Researcher: The target is ribonuclease P protein component 4: MSQKTIAWDRIVQLNKKAGEFKSDSELSTNCLKVMENIASRLDITLTKEIKRSYCKSCKTIYGNCRVRLRKGIVTVTCGNCGDIRRLPYVKSTKLRNEKN

The starting minibinder is: DQEEEEEEIEILREIYELELELFIKVFRKAAKRNPSPPSEIEEIISLIQRFLKKLRESKDEDLFPEADKLLERAWKVAEEIYRLIEEEEQQ

Predicted structure:
């Protein structure tokens, strides 16, 4: 079994378990820290699903966050530390490029 | 590349060590907060410590499936311990 397949299994499991134990912030946060360490050591890019599941600043699974949409930008504010994450929401950009 | 692949295998071994070491910390903390049943907690800690020693001393990646099984068992034990802690805190 390849090391990247094994690493992905650990990453997915750690992200899933961090969510299951989110009521225990120490356990959940340590799961996410180990997950990030694994990804960093093997130069693995975490999926969008995993990256969106937690706050990178305080390593806390999102369960108490504020989500706002303004002018095509989704803003997520962490309810634990207040960190702000911005994700573009732009459906029409592809149509503009094709018009040219 | 054989040398790059061997380095990646060693890094993966370290990753298993990191997750197993997490459980030693978790179980020791849980033992302090929930004395029931302490022998099962000490048993899983001892099993993890013996496996970690074996994993660190061996370069044999055949141990990785065994590590997966031990991690699955450790997660099940942790789930039960945390459920018991929550019940006691409600009293």
């Amino acid at each position: 079994m390849s090391q990247k397949t094994i690493a992905w299994d650990r990453i997915v499991q750690l992200n899933k378990k961090a969510g299951e134990f989110k009521s225990d912030s120490e356990l959940s946060t340590n799961c996410l820290k180990v997950m990030e360490n694994i990804a960093s050591r093997l130069d693995i890019t975490l999926t969008k699903e995993i990256k969106r599941s937690y706050c990178k600043s305080c390593k806390t699974i999102y369960g108490n966050c504020r989500v706002r949409l303004r002018k095509g930008i989704v803003t997520v504010t962490c309810g634990n530390c207040g960190d702000i994450r911005r994700l573009p929401y732009v459906k029409s950009t592809k149509l503009r490029n094709e018009k040219n | 590349d054989q040398e790059e692949e061997e380095e990646e295998i060693e890094i993966l071994r370290e990753i298993y060590e990191l997750e197993l070491e997490l459980f030693i910390k978790v179980f020791r903390k849980a033992a302090k907060r929930n004395p029931s049943p302490p022998s099962e907690i000490e048993e899983i800690i001892s099993l993890i410590q013996r496996f970690l020693k074996k994993l660190r001393e061996s370069k044999d990646e055949d141990l990785f499936p065994e590590a997966d099984k031990l991690l699955e068992r450790a997660w099940k034990v942790a789930e039960e311990i945390y459920r018991l802690i929550e019940e006691e805190e409600q009293q």

Modeller: All the structures and binding changes here are computational predictions, not experimental observations.

Researcher: What does p.Glu79Met do in the binder's third helix?

Modeller: Predicted binding is essentially unchanged. Methionine replaces a negative charge with a flexible, nonpolar side chain, but neither version settles into a reliable position on the target, so there are no contacts to interpret. The starting design remains the baseline.

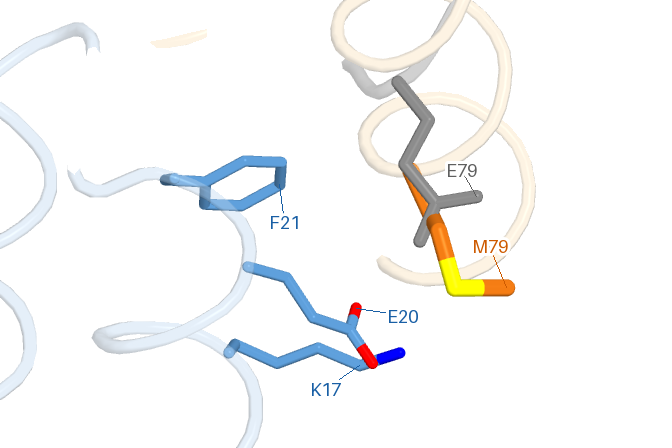
Binder mutation p.Glu79Met near target Lys17, Glu20 and Phe21, with the old side chain gray, the new one orange and target residues blue. Dashes in these pictures mark polar contacts in a single prediction; the text goes by what most predictions agree on, which may be fewer bonds.

Researcher: And p.Glu19Ser, in the first helix?

Modeller: It is predicted to weaken binding. Serine is shorter, uncharged and less favorable to a helix, any of which might matter, but the docking is too uncertain to say. Glu19 stays.

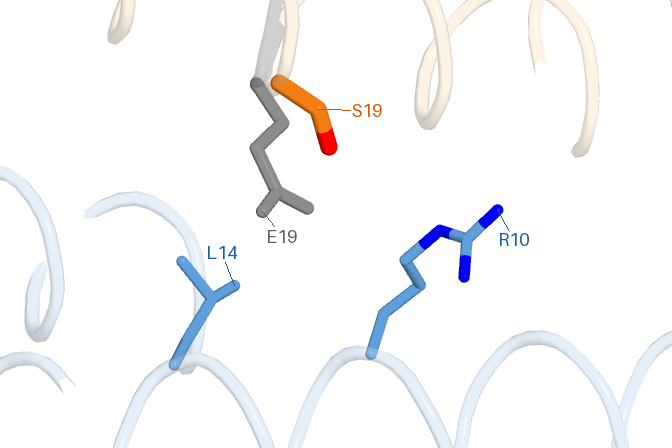
Binder mutation p.Glu19Ser, with target Arg10 and Leu14.

Researcher: What about p.Leu12Phe in the first helix with p.Asp68Ala in the third?

Modeller: Predicted binding is about the same. This mutant does take up a defined position, with its Phe12 ring against target Gln3, Ile6, Ala7 and Leu42, while its Ala68 makes no lasting contact. That packing brings no clear overall gain, and neither mutation is kept.

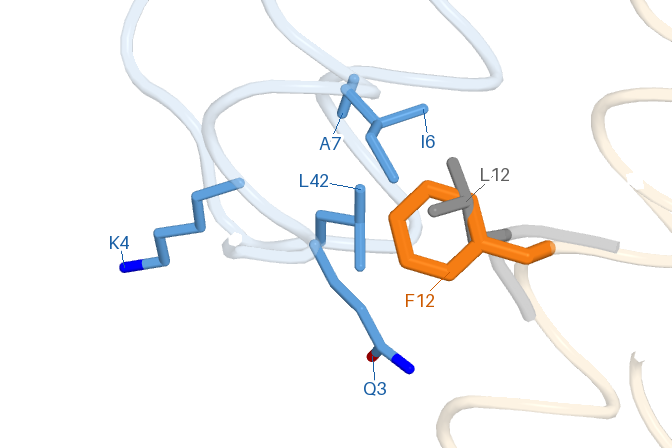
Binder mutation p.Leu12Phe, with target Gln3, Ile6, Ala7 and Leu42.

Researcher: How does p.Leu22Ala with p.Leu71Ala fare?

Modeller: Predicted binding is reduced. Trimming these leucines, in the first and third helices, removes hydrophobic bulk that could support the fold or an interface. With no trustworthy placement before or after, the cause is unclear, and both leucines stay.

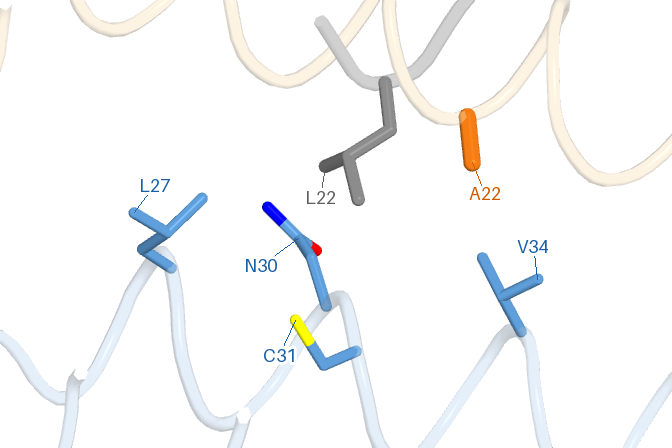
Binder mutation p.Leu22Ala, with target Leu27, Asn30, Cys31 and Val34.

Researcher: What happens with p.Ile9Arg and p.Tyr82Lys together?

Modeller: Predicted binding is greatly improved, and this mutant becomes the baseline. The binder now docks in a defined way. Its Lys82, in the third helix, hydrogen-bonds to the backbone of target Glu20 and lies against target Phe21. Lysine can do both, having a hydrocarbon stem and a polar tip. Binder Arg9, in the first helix, has no steady target contact, though removing an exposed hydrophobic group could help indirectly. The credit belongs to the pair.

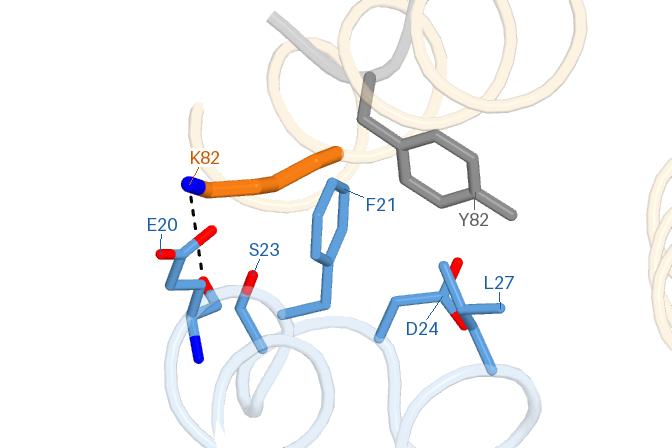
Binder mutation p.Tyr82Lys, with target Glu20, Phe21, Ser23 and Asp24.

Researcher: What does p.Ile11Leu do on that background?

Modeller: It is predicted to strengthen binding, and it joins the baseline. In the binder's first helix, Ile11 rests on target Gln3 and Leu42; leucine keeps both and also reaches target Ile6. Binder Glu8 gains contact with target Ser2, while binder Ile15 loses target Ala7. Leucine branches farther from the backbone and suits helices better, which probably helps it fit this largely nonpolar patch.

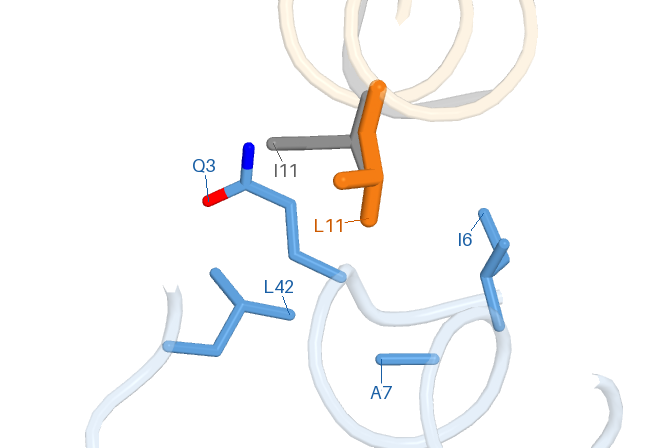
Binder mutation p.Ile11Leu, with target Gln3, Ile6, Ala7 and Leu42.

Researcher: How about p.Glu14Lys with p.Lys82Asn?

Modeller: Predicted binding shows no real change. Binder Glu14, in the first helix, forms a salt bridge with target Arg41; lysine still leans on that arginine but puts positive charge beside it. Binder Asn82 keeps contact with target Phe21 and loses the hydrogen bond to the backbone of target Glu20. Both changes look costly, so the contacts don't explain the result. The baseline stands.

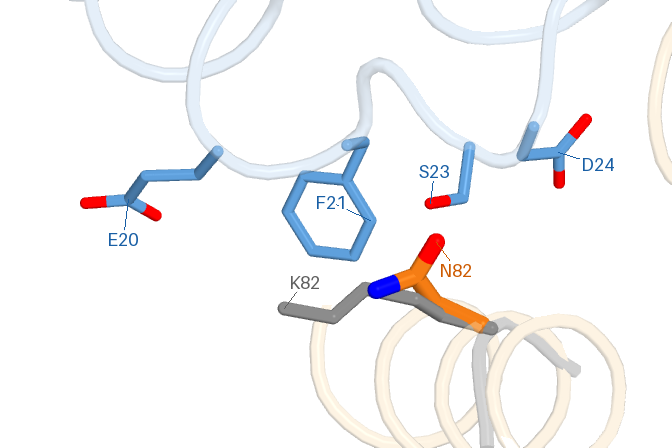
Binder mutation p.Lys82Asn, with target Glu20, Phe21, Ser23 and Asp24.

Researcher: And p.Glu61Leu, in a loop, with p.Ala78Leu, in the third helix?

Modeller: Predicted binding is sharply reduced, so neither is kept. Binder position 61 has no steady target contact either way. Binder Ala78 sits against target Phe21, whereas leucine meets target Leu27 instead. The first helix's contacts shift too, with binder Leu11 losing target Gln3. The larger side chain may nudge the binder out of place, though the loop mutation could contribute.

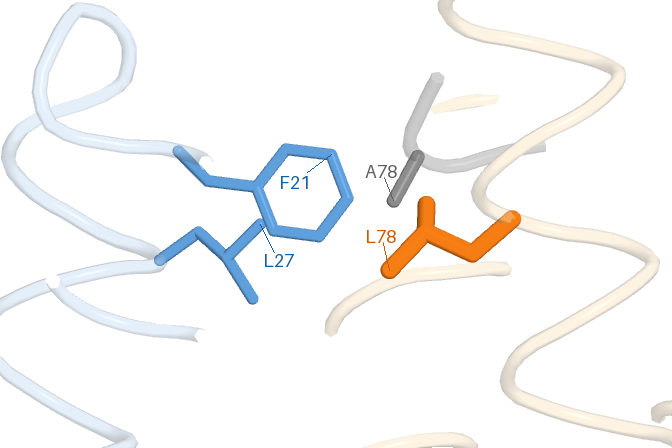
Binder mutation p.Ala78Leu, with target Phe21 and Leu27.

Researcher: What about p.Asp68Ser alone?

Modeller: It is predicted to weaken binding greatly, and Asp68 stays. Neither side chain holds a contact with the target, yet binder Glu8 and Leu11 both lose target Ile6, and binder Trp75 picks up target Cys31. The effect seems indirect and its cause is unclear. Alanine here caused no evident loss earlier, although with another mutation and on the starting design.

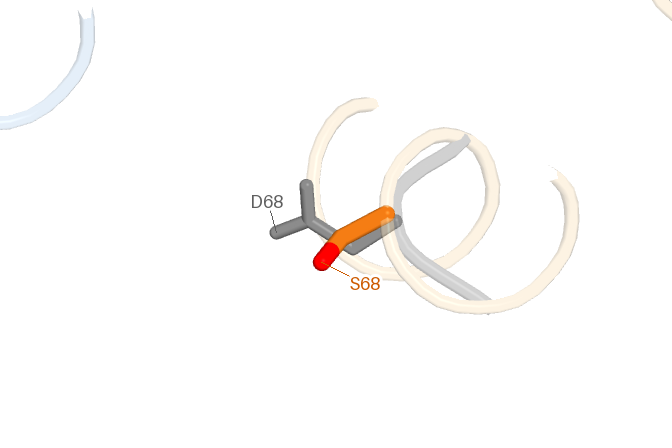
Binder mutation p.Asp68Ser, with the old binder overlaid on the new pose and no target residue near enough to draw.

Researcher: What comes of p.Tyr16Met with p.Glu72Asp?

Modeller: Predicted binding falls steeply, and the mutant no longer docks reliably. Neither original residue, in the first and third helices respectively, has a steady target contact. Losing an aromatic ring or introducing aspartate, a poor helix former, might unsettle the fold, but that is conjecture. Both mutations are dropped.

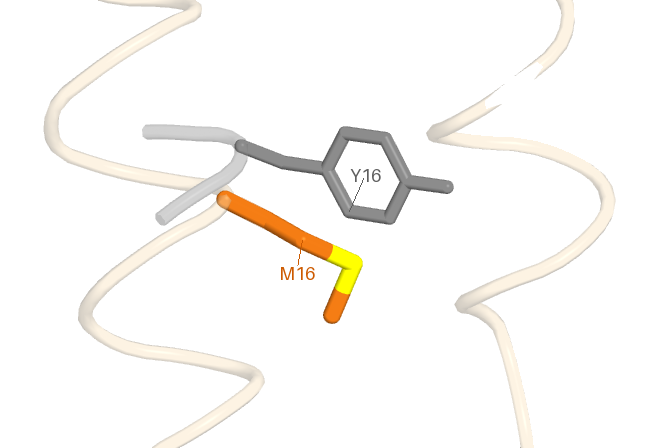
Binder mutation p.Tyr16Met, with no target residue close enough to show.

Researcher: And p.Leu18Glu, in the first helix?

Modeller: Predicted binding is strongly reduced. Binder Leu18 packs against target Val34 and Asn37. Glutamate hydrogen-bonds to that asparagine but gives up the valine, and contacts near the binder's N-terminus rearrange. The hydrogen bond probably cannot repay the lost hydrophobic packing and the cost of partly burying a charge. Leucine stays.

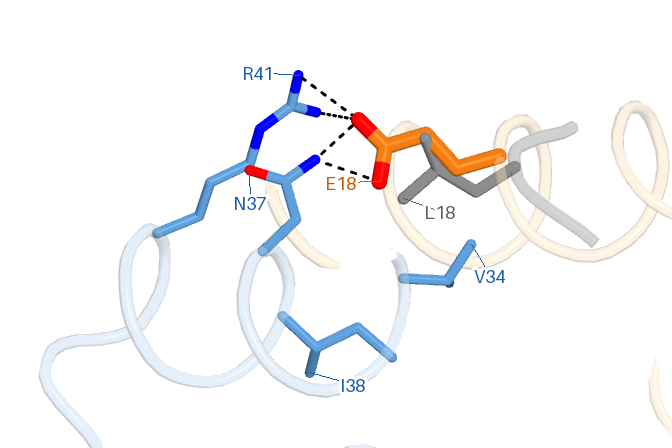
Binder mutation p.Leu18Glu, with target Val34, Asn37, Ile38 and Arg41.

Researcher: What does p.Glu79Asp do?

Modeller: It brings a large reduction in predicted binding and is not kept. Binder Glu79 lies against target Phe21, while the mutant has no dependable placement. The charge is the same, so the shorter reach or weaker helix preference of aspartate is the likely cause. Methionine, which made no difference in the starting design, is long and comfortable in helices, like glutamate.

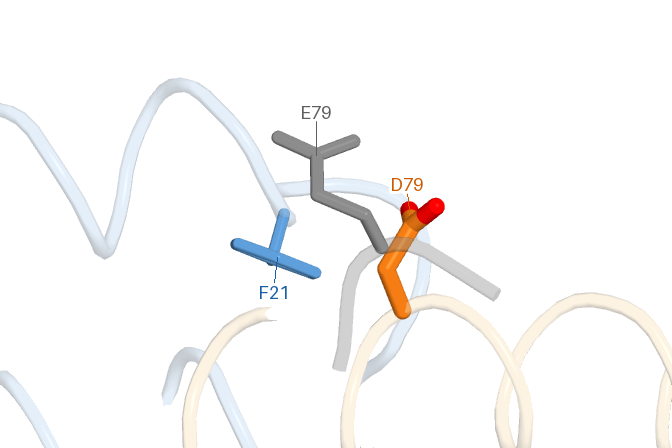
Binder mutation p.Glu79Asp, with target Phe21.

Researcher: How does p.Val26Thr with p.Trp75Phe turn out?

Modeller: The pair is predicted to weaken binding severely, and the docking becomes uncertain. In the baseline, Val26 of the first helix meets target Glu26, Leu27 and Asn30, while Trp75 of the third covers target Lys17, Phe21 and Leu27. Threonine adds polarity and phenylalanine offers a smaller ring, so either could loosen the packing around target Leu27. The original residues remain.

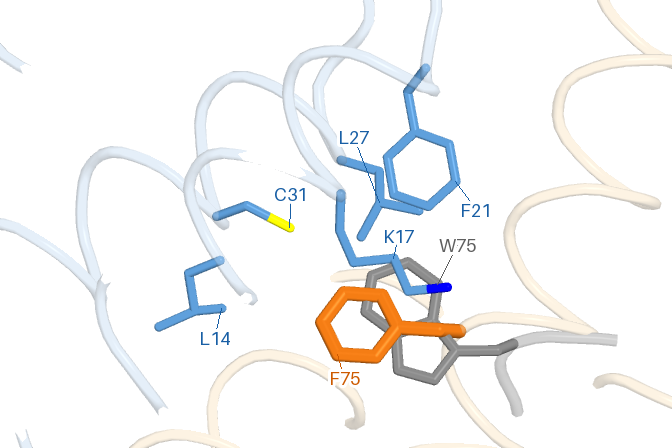
Binder mutation p.Trp75Phe, with target Lys17, Phe21 and Leu27.

Researcher: What if p.Glu14Lys is paired with p.Lys53Arg, in the second helix?

Modeller: Predicted binding is much reduced, and the baseline holds. Binder Lys14 again trades the salt bridge with target Arg41 for like charges side by side, and binder Glu8 loses target Ser2. Binder position 53 has no lasting target contact with either residue. Repulsion is tempting to blame, but the same charge reversal was tolerated alongside p.Lys82Asn, so it cannot be the whole explanation.

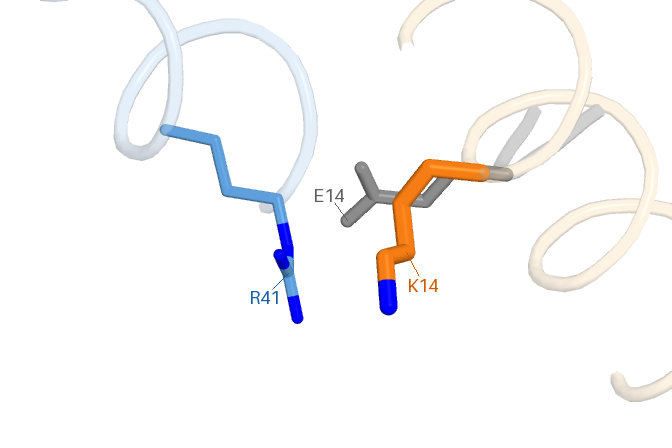
Binder mutation p.Glu14Lys, with target Arg41.

Researcher: And p.Val26Gln with p.Glu79Arg?

Modeller: They are predicted to weaken binding substantially, and neither is retained. Binder Gln26 hydrogen-bonds to target Asp24 but gives up valine's packing on target Glu26, Leu27 and Asn30. Binder Arg79 keeps target Phe21 and forms a salt bridge with target Glu20, yet also approaches the positive target Lys17. Lost packing and repulsion may outweigh the new polar bonds, though the mutations cannot be judged separately.

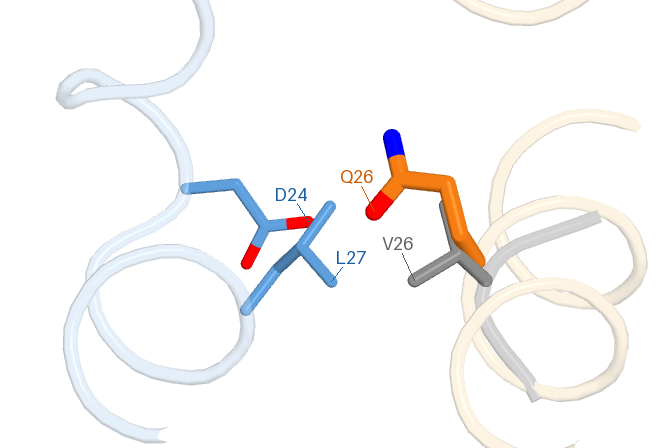
Binder mutation p.Val26Gln, with target Asp24 and Leu27 and the old binder overlaid on the new pose.

Researcher: What about p.Lys59Val, in a loop?

Modeller: Predicted binding drops markedly, so Lys59 stays. Neither residue engages the target steadily, but binder Leu11 loses target Gln3 and Ile6 as the first helix's contacts reshuffle. Valine might alter the loop and hence the arrangement of the helices; the contacts don't establish why.

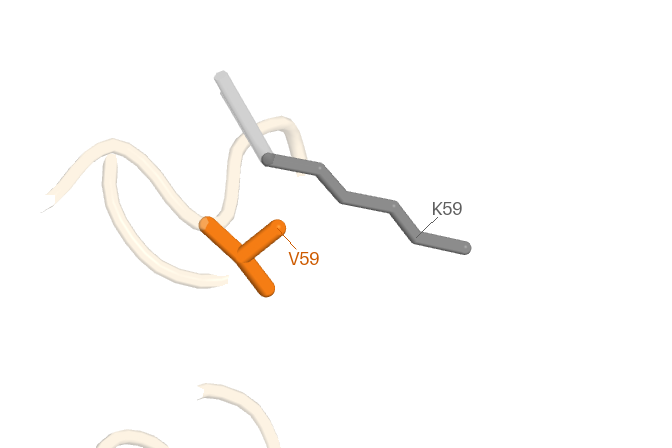
Binder mutation p.Lys59Val, with the old binder overlaid on the new pose and no target residue within drawing range.

Researcher: Which design is best overall?

Modeller: The baseline carrying p.Ile9Arg, p.Ile11Leu and p.Tyr82Lys, which has a confidently modelled interface and far better predicted binding than the start: DQEEEEEERELLREIYELELELFIKVFRKAAKRNPSPPSEIEEIISLIQRFLKKLRESKDEDLFPEADKLLERAWKVAEEIKRLIEEEEQQ

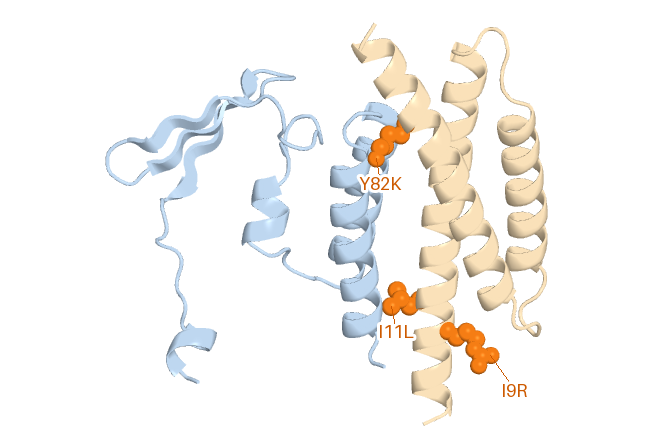
The final complex, with the target pale blue, the binder pale orange and side chains that differ from the start as orange spheres.

Researcher: What does this target want from a binder?

Modeller: The predictions favor a hydrophobic stripe along the binder's first helix: Leu11 on target Ile6 and Leu42, Ile15 on target Ile38, Leu18 and Leu22 around target Val34, and Val26 on target Leu27. Beside it, binder Glu14, Glu19 and Lys29 pair with target Arg41, Arg10 and Glu26 respectively, although the first of these salt bridges is not always needed.

In the binder's third helix, they favor surrounding target Phe21 with a broad aromatic at 75, a small residue at 78 and a long side chain at 79. Lysine at 82 reaches the backbone of target Glu20, though asparagine is tolerated in one pairing. Several of these preferences rest on paired mutations or modelled contacts alone.

The predictions argue against trading hydrophobic packing for hydrogen bonds, shortening binder Glu79 to aspartate, or assuming that residues away from the target, such as binder Lys59 and Asp68, can be changed freely.